Scientist: The target is an OsmC family protein from Priestia: METNVKVVWHDGVKGNGSLKAEILDTKIAVPTEFGGSGNGASPKEILIASATACYSSVLTSMIESRDLPVVAMTIDSQGMTSDDEFKIIHHPHIVLSESATEKQIQSANRLFAAADKGCAVGNLLKKADVKIEIQGAISTI

The starting minibinder is: SEEVKRIAKEKADEAAKILEAQGDEGHMMAVAVVDFVEEAVENGATEAEARSIIAKLSKYASPKLKAVAEQVLPILLEVVKLVKEDNERRHHQ

Co-folded model of the target and the binder:
């Protein structure tokens, strides 16, 4: 299976690129830290978005496979660079219905780590020595 | 029992190996199956739950992966049976 991405760039370092795939369609720019306009997505933002999209897709699939009574799911992610590592933190939050059993709550808690293990994009990043941390939370209505 | 936990892990690893041969799609399913077995060992599971997780994990899978998942289901059913019998033995003491 082949995935194609095209960039059309205008107006140099201060300008923008149109980044398009079959579905993905976004504006990109050089970050202001590197002399650009900063008024479009950076490569780093796209990388973290890709990791977050993969994690959320896997987590959703595993939740559905367990018939968990999910009312809402959100994932907030950050990428952080330190002196000798790049780290991504995913903060998944699952809201279960009040009818959720203790077993279902325990199942949901287990899926935070399972989704990380099952995430192909995340596993590629780990091979490149990116650290990935999951800080999950569950609430009920 | 420790013997049932060891046997369950061996069967989960067998199922995972079969699924992992199917690339990234198979890997995600293998991880989900191993997690199911681990939870079943700790908290129990039913045959209906084992059948449901395989059916739902394979719902949107490629035809090849669906066929492989059908081969994995008997392994999961054995695990559920072993764990159920072990739990019943311990609750009748």
């Amino acid at each position: 299976m082949e995935t194609n991405v095209k960039v059309v760039w205008h107006d140099g370092v201060k300008g923008n690129g149109s980044l398009k795939a079959e579905i993905l369609d976004t504006k990109i720019a050089v970050p202001t830290e590197f002399g650009g306009s900063g008024n479009g997505a950076s490569p780093k933002e796209i990388l973290i978005a890709s990791a977050t999209a993969c994690y959320s897709s896997v987590l959703t699939s595993m939740i559905e496979s367990r018939d968990l009574p999910v009312v809402a799911m959100t994932i907030d992610s950050q990428g952080m660079t330190s002196d000798d590592e790049f780290k991504i933190i995913h903060h998944p939050h699952i809201v279960l219905s009040e009818s959720a059993t203790e077993k279902q709550i325990q199942s949901a808690n287990r899926l935070f780590a399972a989704a990380d293990k099952g995430c192909a994009v995340g596993n590629l990043l780990k091979k490149a020595d990116v650290k990935i941390e999951i800080q999950g939370a569950i609430s009920t209505i | 029992s420790e013997e049932v936990k060891r046997i369950a892990k061996e069967k989960a690893d067998e199922a995972a190996k079969i699924l992992e041969a199917q690339g990234d799609e198979g890997h995600m399913m293998a991880v989900a199956v191993v997690d199911f077995v681990e939870e079943a060992v700790e908290n129990g599971a039913t045959e209906a739950e084992a059948r449901s997780i395989i059916a739902k994990l394979s719902k949107y899978a490629s035809p090849k992966l669906k066929a492989v998942a059908e081969q994995v289901l008997p392994i999961l059913l054995e695990v559920v049976k072993l764990v159920k019998e072990d739990n019943e033995r311990r609750h009748h003491q």

Every effect on binding described here, like every structure, comes from computation rather than experiment.

The first variant changes binder M to A at position 28 and L to A at position 57. M28 rests against target V58 and M62, and L57 against target S65. What happens?

Colleague: It ranks far lower than the starting design, which remains the parent sequence. No reliable bound arrangement emerges. Alanine probably leaves gaps where larger nonpolar side chains meet the target, though the two effects can't be separated.

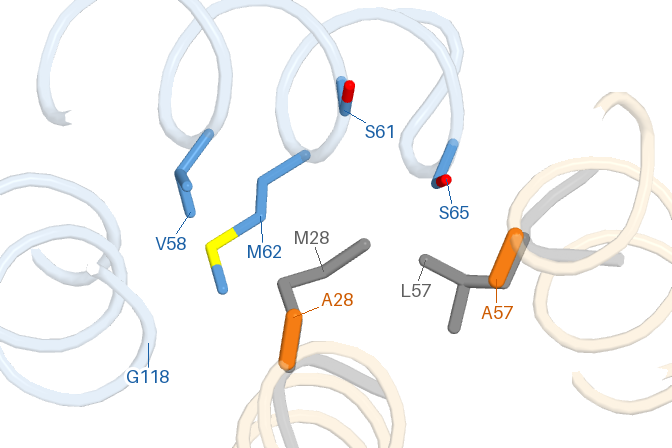
Binder M to A at position 28 and L to A at position 57, with old side chains gray, new ones orange, and target residues, including V58, M62 and S65, blue. Each close-up shows one of several predicted models, with close polar atoms joined by dashes; the description keeps to bonds found in a majority of the models.

Scientist: What about M to F at position 28, beside target V58 and M62, with L to M at position 76, which has no stable target contact?

Colleague: The predicted effect is negative. F28 keeps both partners and adds target S61, while M76 stays uninvolved. Binder A32 loses target M62, so the rigid ring may disturb neighboring packing.

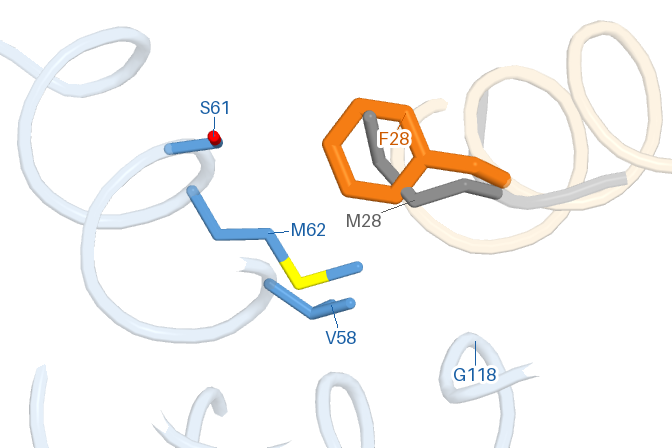
Binder M to F at position 28, with target V58, S61 and M62.

Scientist: Take E to D at position 42 and N to L at position 43. E42 forms a salt bridge with target R110, and N43 hydrogen-bonds to target Q106.

Colleague: That variant is superior by the score and becomes the parent sequence. D42 keeps the bridge and also lies against R110, while L43 rests on Q106. Closer packing may outweigh the bridges that binder D35 and E38 lose to R110.

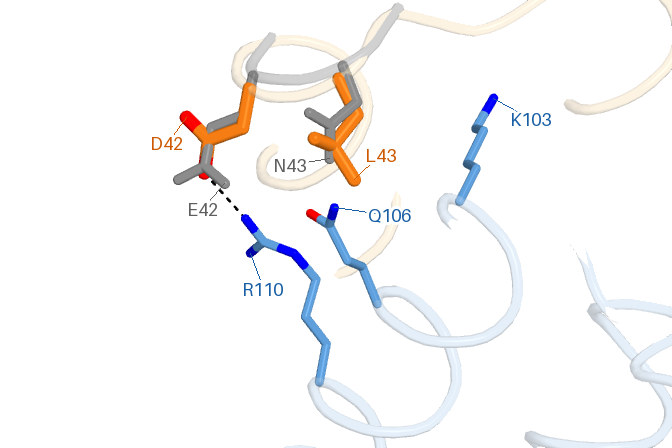
Binder E to D at position 42 and N to L at position 43, with target K103, Q106 and R110.

Scientist: And H to E at position 27 with D to Y at position 42? H27 hydrogen-bonds to the backbone of target K117, and D42 pairs with target R110.

Colleague: Predicted affinity is lower. Neither new residue holds a target contact. Binder D35 and E38 regain their bridges to R110, apparently too little compensation.

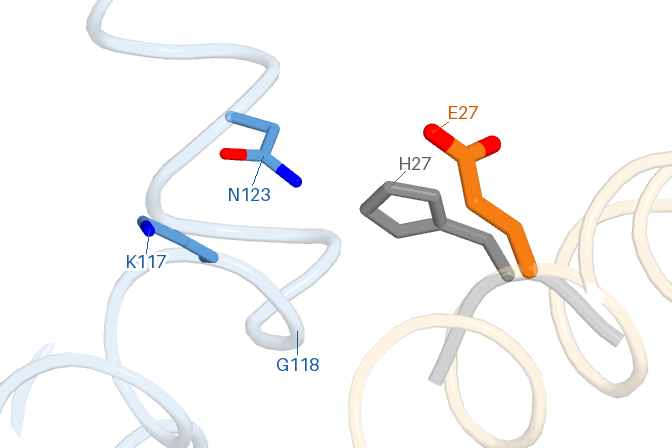
Binder H to E at position 27, with target K117, G118 and N123.

Scientist: Next is D to L at position 24 and L to K at position 57. D24 grazes target A120, and L57 meets target S65.

Colleague: It is far inferior by the score. L24 sits against A120 and K57 hydrogen-bonds to target S61, but binder M28 and V31 both lose target M62. Disrupting that hydrophobic cluster likely costs more than the new contacts provide.

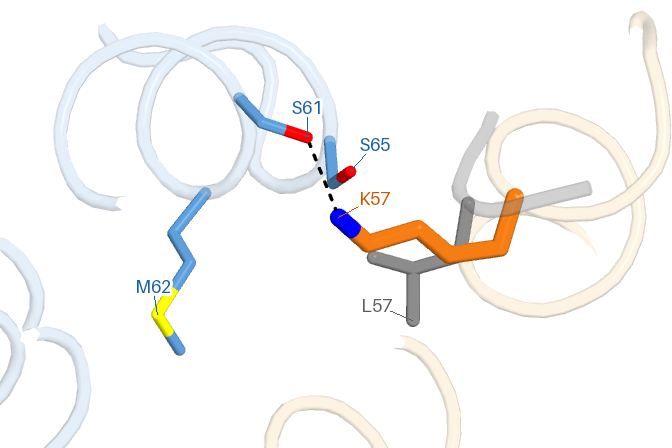
Binder L to K at position 57, with target S61, M62 and S65.

Scientist: How about V to D at position 31 and Y to T at position 60? V31 nestles among target M62, A114, K117 and G118, while Y60 only brushes target E64.

Colleague: The predicted effect is strongly negative. D31 retains only G118, T60 has no lasting contact, and binder H27 loses its hydrogen bond. A carboxylate probably suits this largely nonpolar site poorly, since burying charge is costly.

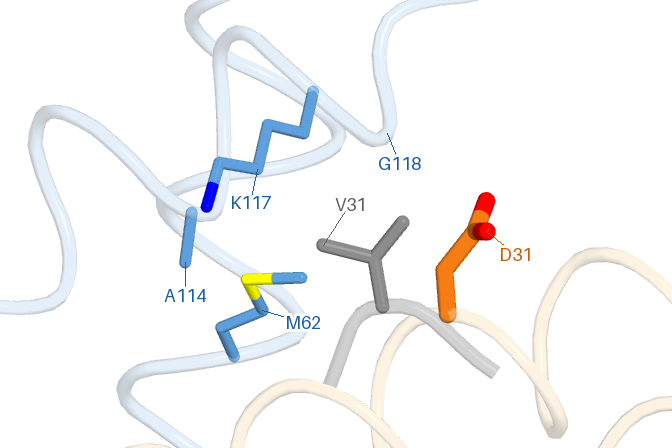
Binder V to D at position 31, with target M62, A114, K117 and G118.

Scientist: Consider D to M at position 35, E to K at position 38 and A to T at position 45. D35 bridges to target R66 and touches A114; E38 and A45 skim target R110 and K103, respectively.

Colleague: This ranks lower. M35 lies against target R110 and A114 without the bridge, and T45 still skims K103. K38 comes near target K117, so repulsion may contribute.

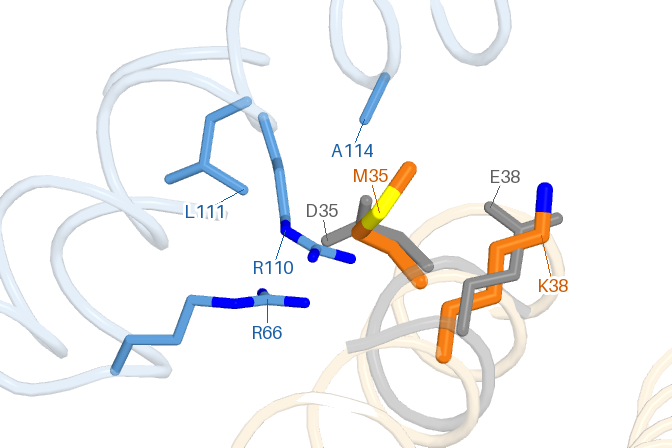
Binder D to M at position 35 and E to K at position 38, with target R66, R110 and A114.

Scientist: What of A to K at position 32, F to Q at position 36 and L to A at position 43? The old residues touch target M62, R66 and Q106, respectively.

Colleague: Predicted affinity is much lower, with no dependable placement of the binder. A long, charged side chain beside M62 and the loss of two nonpolar ones could each contribute.

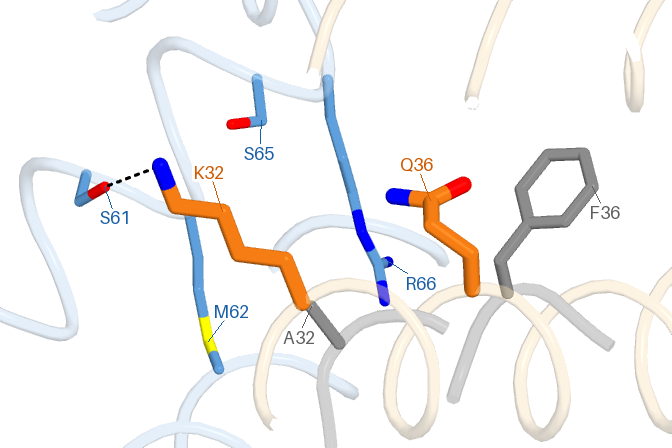
Binder A to K at position 32 and F to Q at position 36, with target M62, S65 and R66.

Scientist: And G to L at position 44 with S to Q at position 52? The G44 backbone hydrogen-bonds to target K103, and S52 to target D67.

Colleague: The variant is inferior by the score. Both bonds give way to glancing contacts. The loop may need glycine's flexibility, and glutamine may be too long to replace serine.

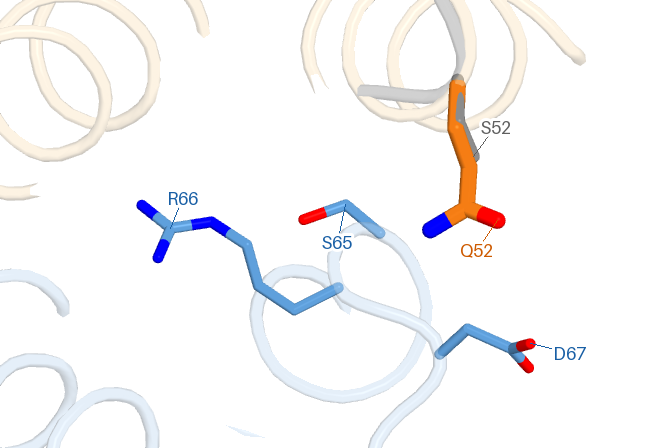
Binder S to Q at position 52, with target S65, R66 and D67.

Scientist: Take D to N at position 35 and S to T at position 62. D35 contacts target R66 and A114; binder S62 has no regular target partner.

Colleague: The predicted effect is positive, and both edits enter the parent sequence. N35 keeps A114 but gives up the R66 salt bridge, T62 stays uninvolved, and binder F36 loses R66. These contacts don't explain the gain.

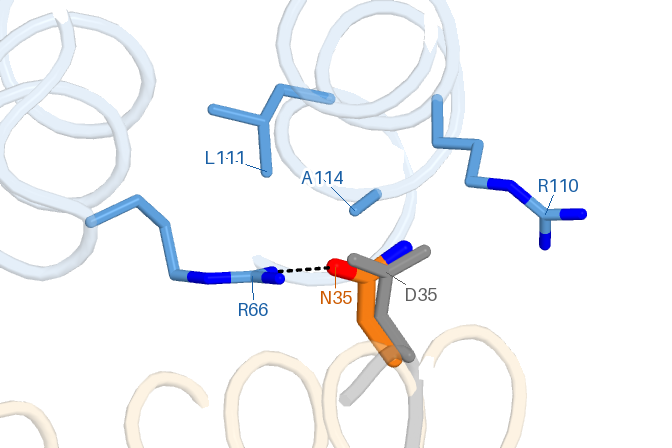
Binder D to N at position 35, with target R66, R110 and A114.

Scientist: What about N to K at position 35 and E to R at position 39? N35 touches target A114, while E39 bridges to target R66, hydrogen-bonds to S107 and lies against R110.

Colleague: It ranks far lower, and the complex can't be modelled with confidence. Two added positive charges facing target arginines probably replace attraction with repulsion.

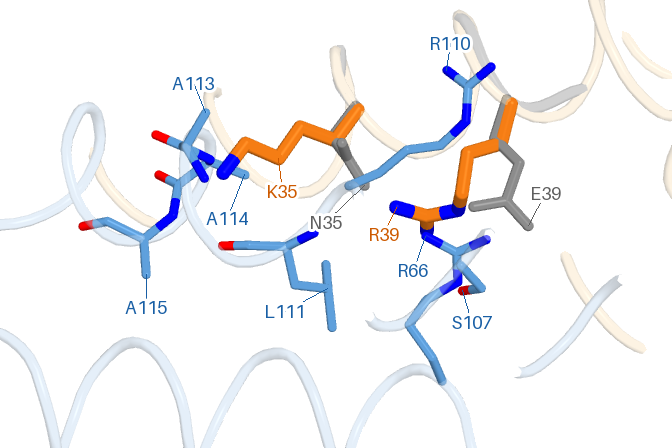
Binder N to K at position 35 and E to R at position 39, overlaid on the earlier design's pose, with target R66, S107, R110 and A114.

Scientist: How does I to M at position 53 fare alone? I53 rests against target R66.

Colleague: Predicted affinity is higher, making this the parent sequence. M53 still meets R66, and binder F36 regains it, although binder K56 loses some contact with target D67. Flexible, unbranched methionine may let both residues fit around the arginine.

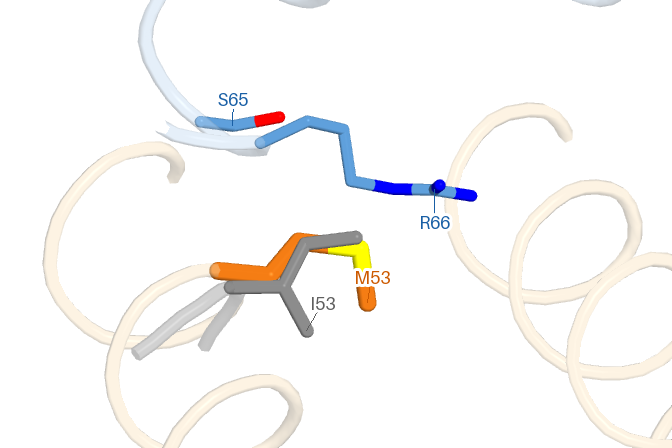
Binder I to M at position 53, with target S65 and R66.

Scientist: Next come E to R at position 14, A to T at position 16 and K to E at position 64. None of these binder residues consistently touches the target.

Colleague: The variant ranks higher, so all three carry forward. The new residues make no stable target contact either, leaving the gain unexplained by the interface.

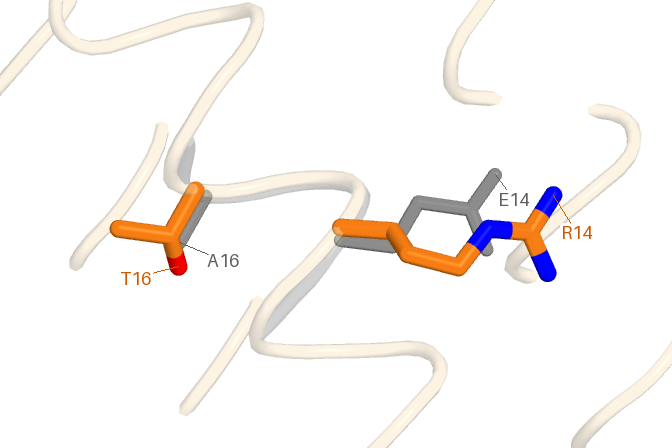
Binder E to R at position 14 and A to T at position 16, with no target residue near enough to draw.

Scientist: And H to L at position 27 with A to Y at position 30? H27 bonds to the target K117 backbone, while A30 has no target partner.

Colleague: By the score, it is inferior. L27 lies against target G118 and A120, Y30 finds no partner, and binder D24 loses A120. Nonpolar contact seems an inadequate substitute for histidine's hydrogen bond.

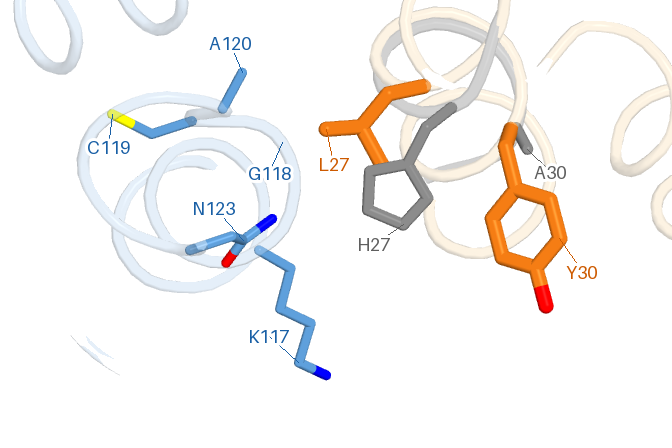
Binder H to L at position 27 and A to Y at position 30, with target K117, G118 and A120.

Scientist: What does F to I at position 36 do alone? F36 leans on target R66.

Colleague: Predicted affinity is far lower. I36 hardly reaches R66, and binder M28 and V31 lose target M62, despite new contacts from binder A32 and N35. A broad aromatic face against the arginine may keep the whole helix seated.

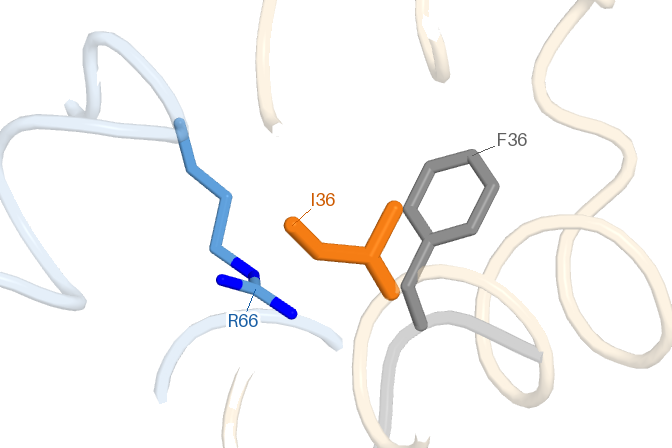
Binder F to I at position 36, with target R66.

Scientist: Consider N to D at position 35 and F to D at position 36, where the old residues touch target A114 and R66.

Colleague: The predicted effect is strongly negative, with no trustworthy bound structure. Earlier parent sequences accommodate D35, so replacing the ring is the likelier cause.

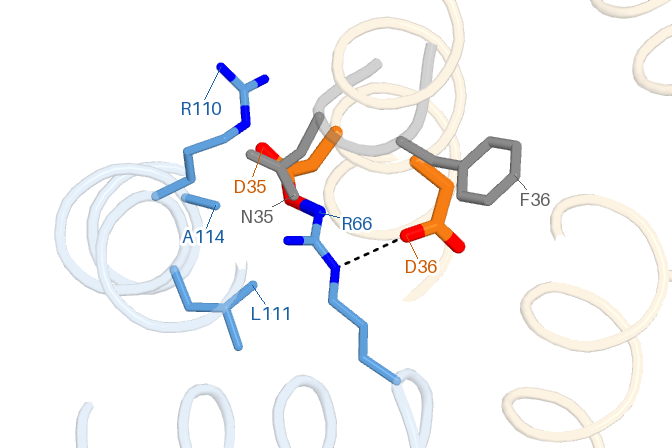
Binder N to D at position 35 and F to D at position 36, with target R66, R110 and A114.

Scientist: How about F to E at position 36 and L to V at position 57? F36 meets target R66, and L57 target S65.

Colleague: It is greatly inferior by the score, and the binder's placement is uncertain. Opposite charge alone probably can't replace aromatic packing on R66, though the shorter valine may also matter.

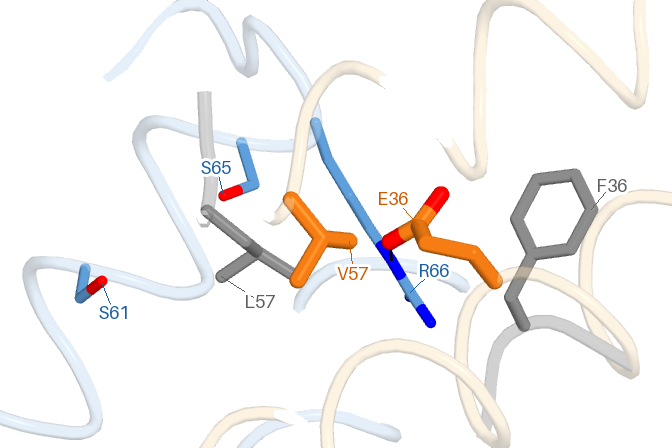
Binder F to E at position 36 and L to V at position 57, with target S61, S65 and R66.

Scientist: Take H to F at position 27 and L to D at position 43. H27 bonds to the target K117 backbone, and L43 now rests on target K103 and Q106.

Colleague: That ranks much lower and yields no convincing complex. Phenylalanine's ring cannot supply the hydrogen bond, and aspartate lacks leucine's nonpolar surface; either could be responsible.

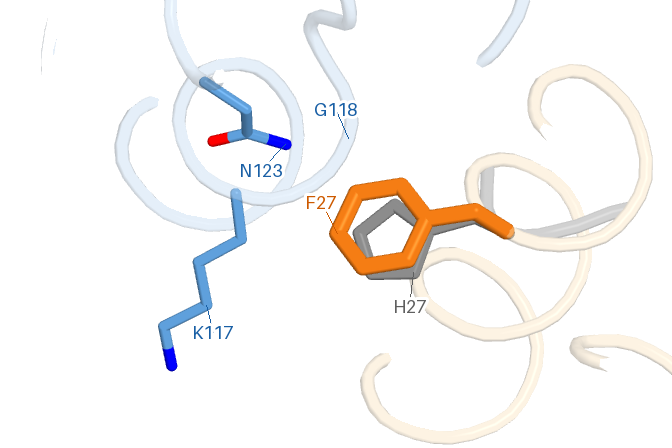
Binder H to F at position 27, overlaid on the earlier design's pose, with target K117, G118 and N123.

Scientist: What of D to E at position 24, E to R at position 49 and L to I at position 57? D24 touches target A120, E49 bridges to target K103, and L57 meets target S65.

Colleague: Predicted affinity is much lower, without a reliable binding geometry. Charge reversal opposite K103 is a plausible cause, but every variant altering L57 also ranks far lower.

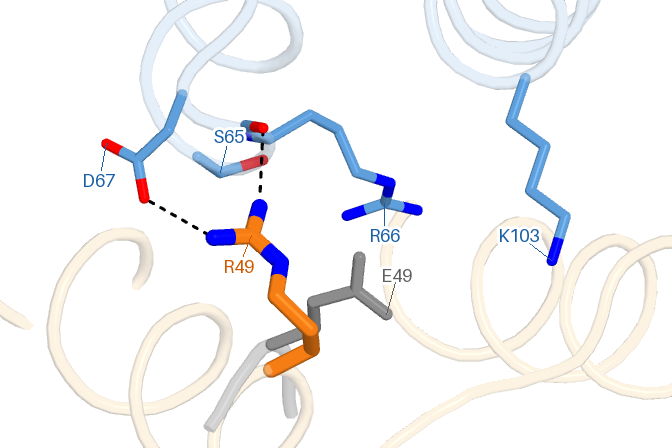
Binder E to R at position 49, with target S65, R66, D67 and K103.

Scientist: Which design ranks highest overall?

Colleague: The current parent sequence, far superior to the start by the score: SEEVKRIAKEKADRATKILEAQGDEGHMMAVAVVNFVEEAVDLGATEAEARSMIAKLSKYATPELKAVAEQVLPILLEVVKLVKEDNERRHHQ

It carries the new residues R14, T16, N35, D42, L43, M53, T62 and E64, and its interface is confidently predicted.

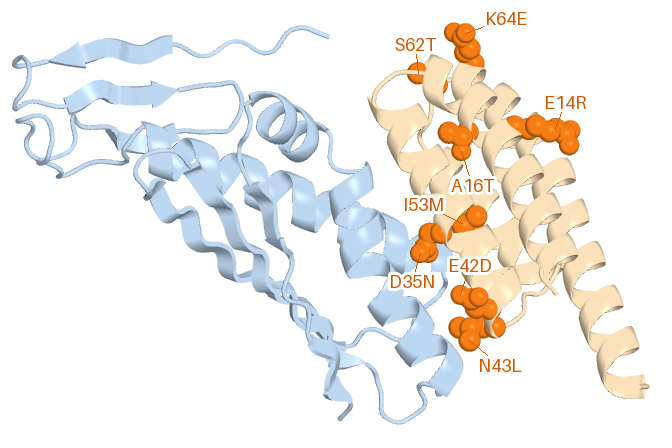
The whole final complex, with the target pale blue, the binder pale orange and side chains that differ from the start as orange spheres.

Scientist: So what does this target want from a binder?

Colleague: The predictions favor nonpolar packing combined with well-placed polar groups, mainly on the binder's second and third helices. Binder M28 and V31 cover the hydrophobic patch around target M62. Aromatic F36 and flexible M53 on the binder flank target R66, and only these two preferences rest on single edits. Binder leucines 43 and 57 add packing against target Q106 and S65.

Acidic binder residues E39, D42 and E49 pair with target R66, R110 and K103, respectively, while binder K56 pairs with target D67. Binder H27, G44 and S52 supply hydrogen bonds, and neutral asparagine is accommodated at position 35.

The predictions disfavor charge at binder position 31, loss of the ring at 36, alanine or a bulky ring at 28, and positive charges facing the target's arginines and lysines. They also disfavor trading away those hydrogen bonds or loosening the packing around target M62 for new contacts elsewhere.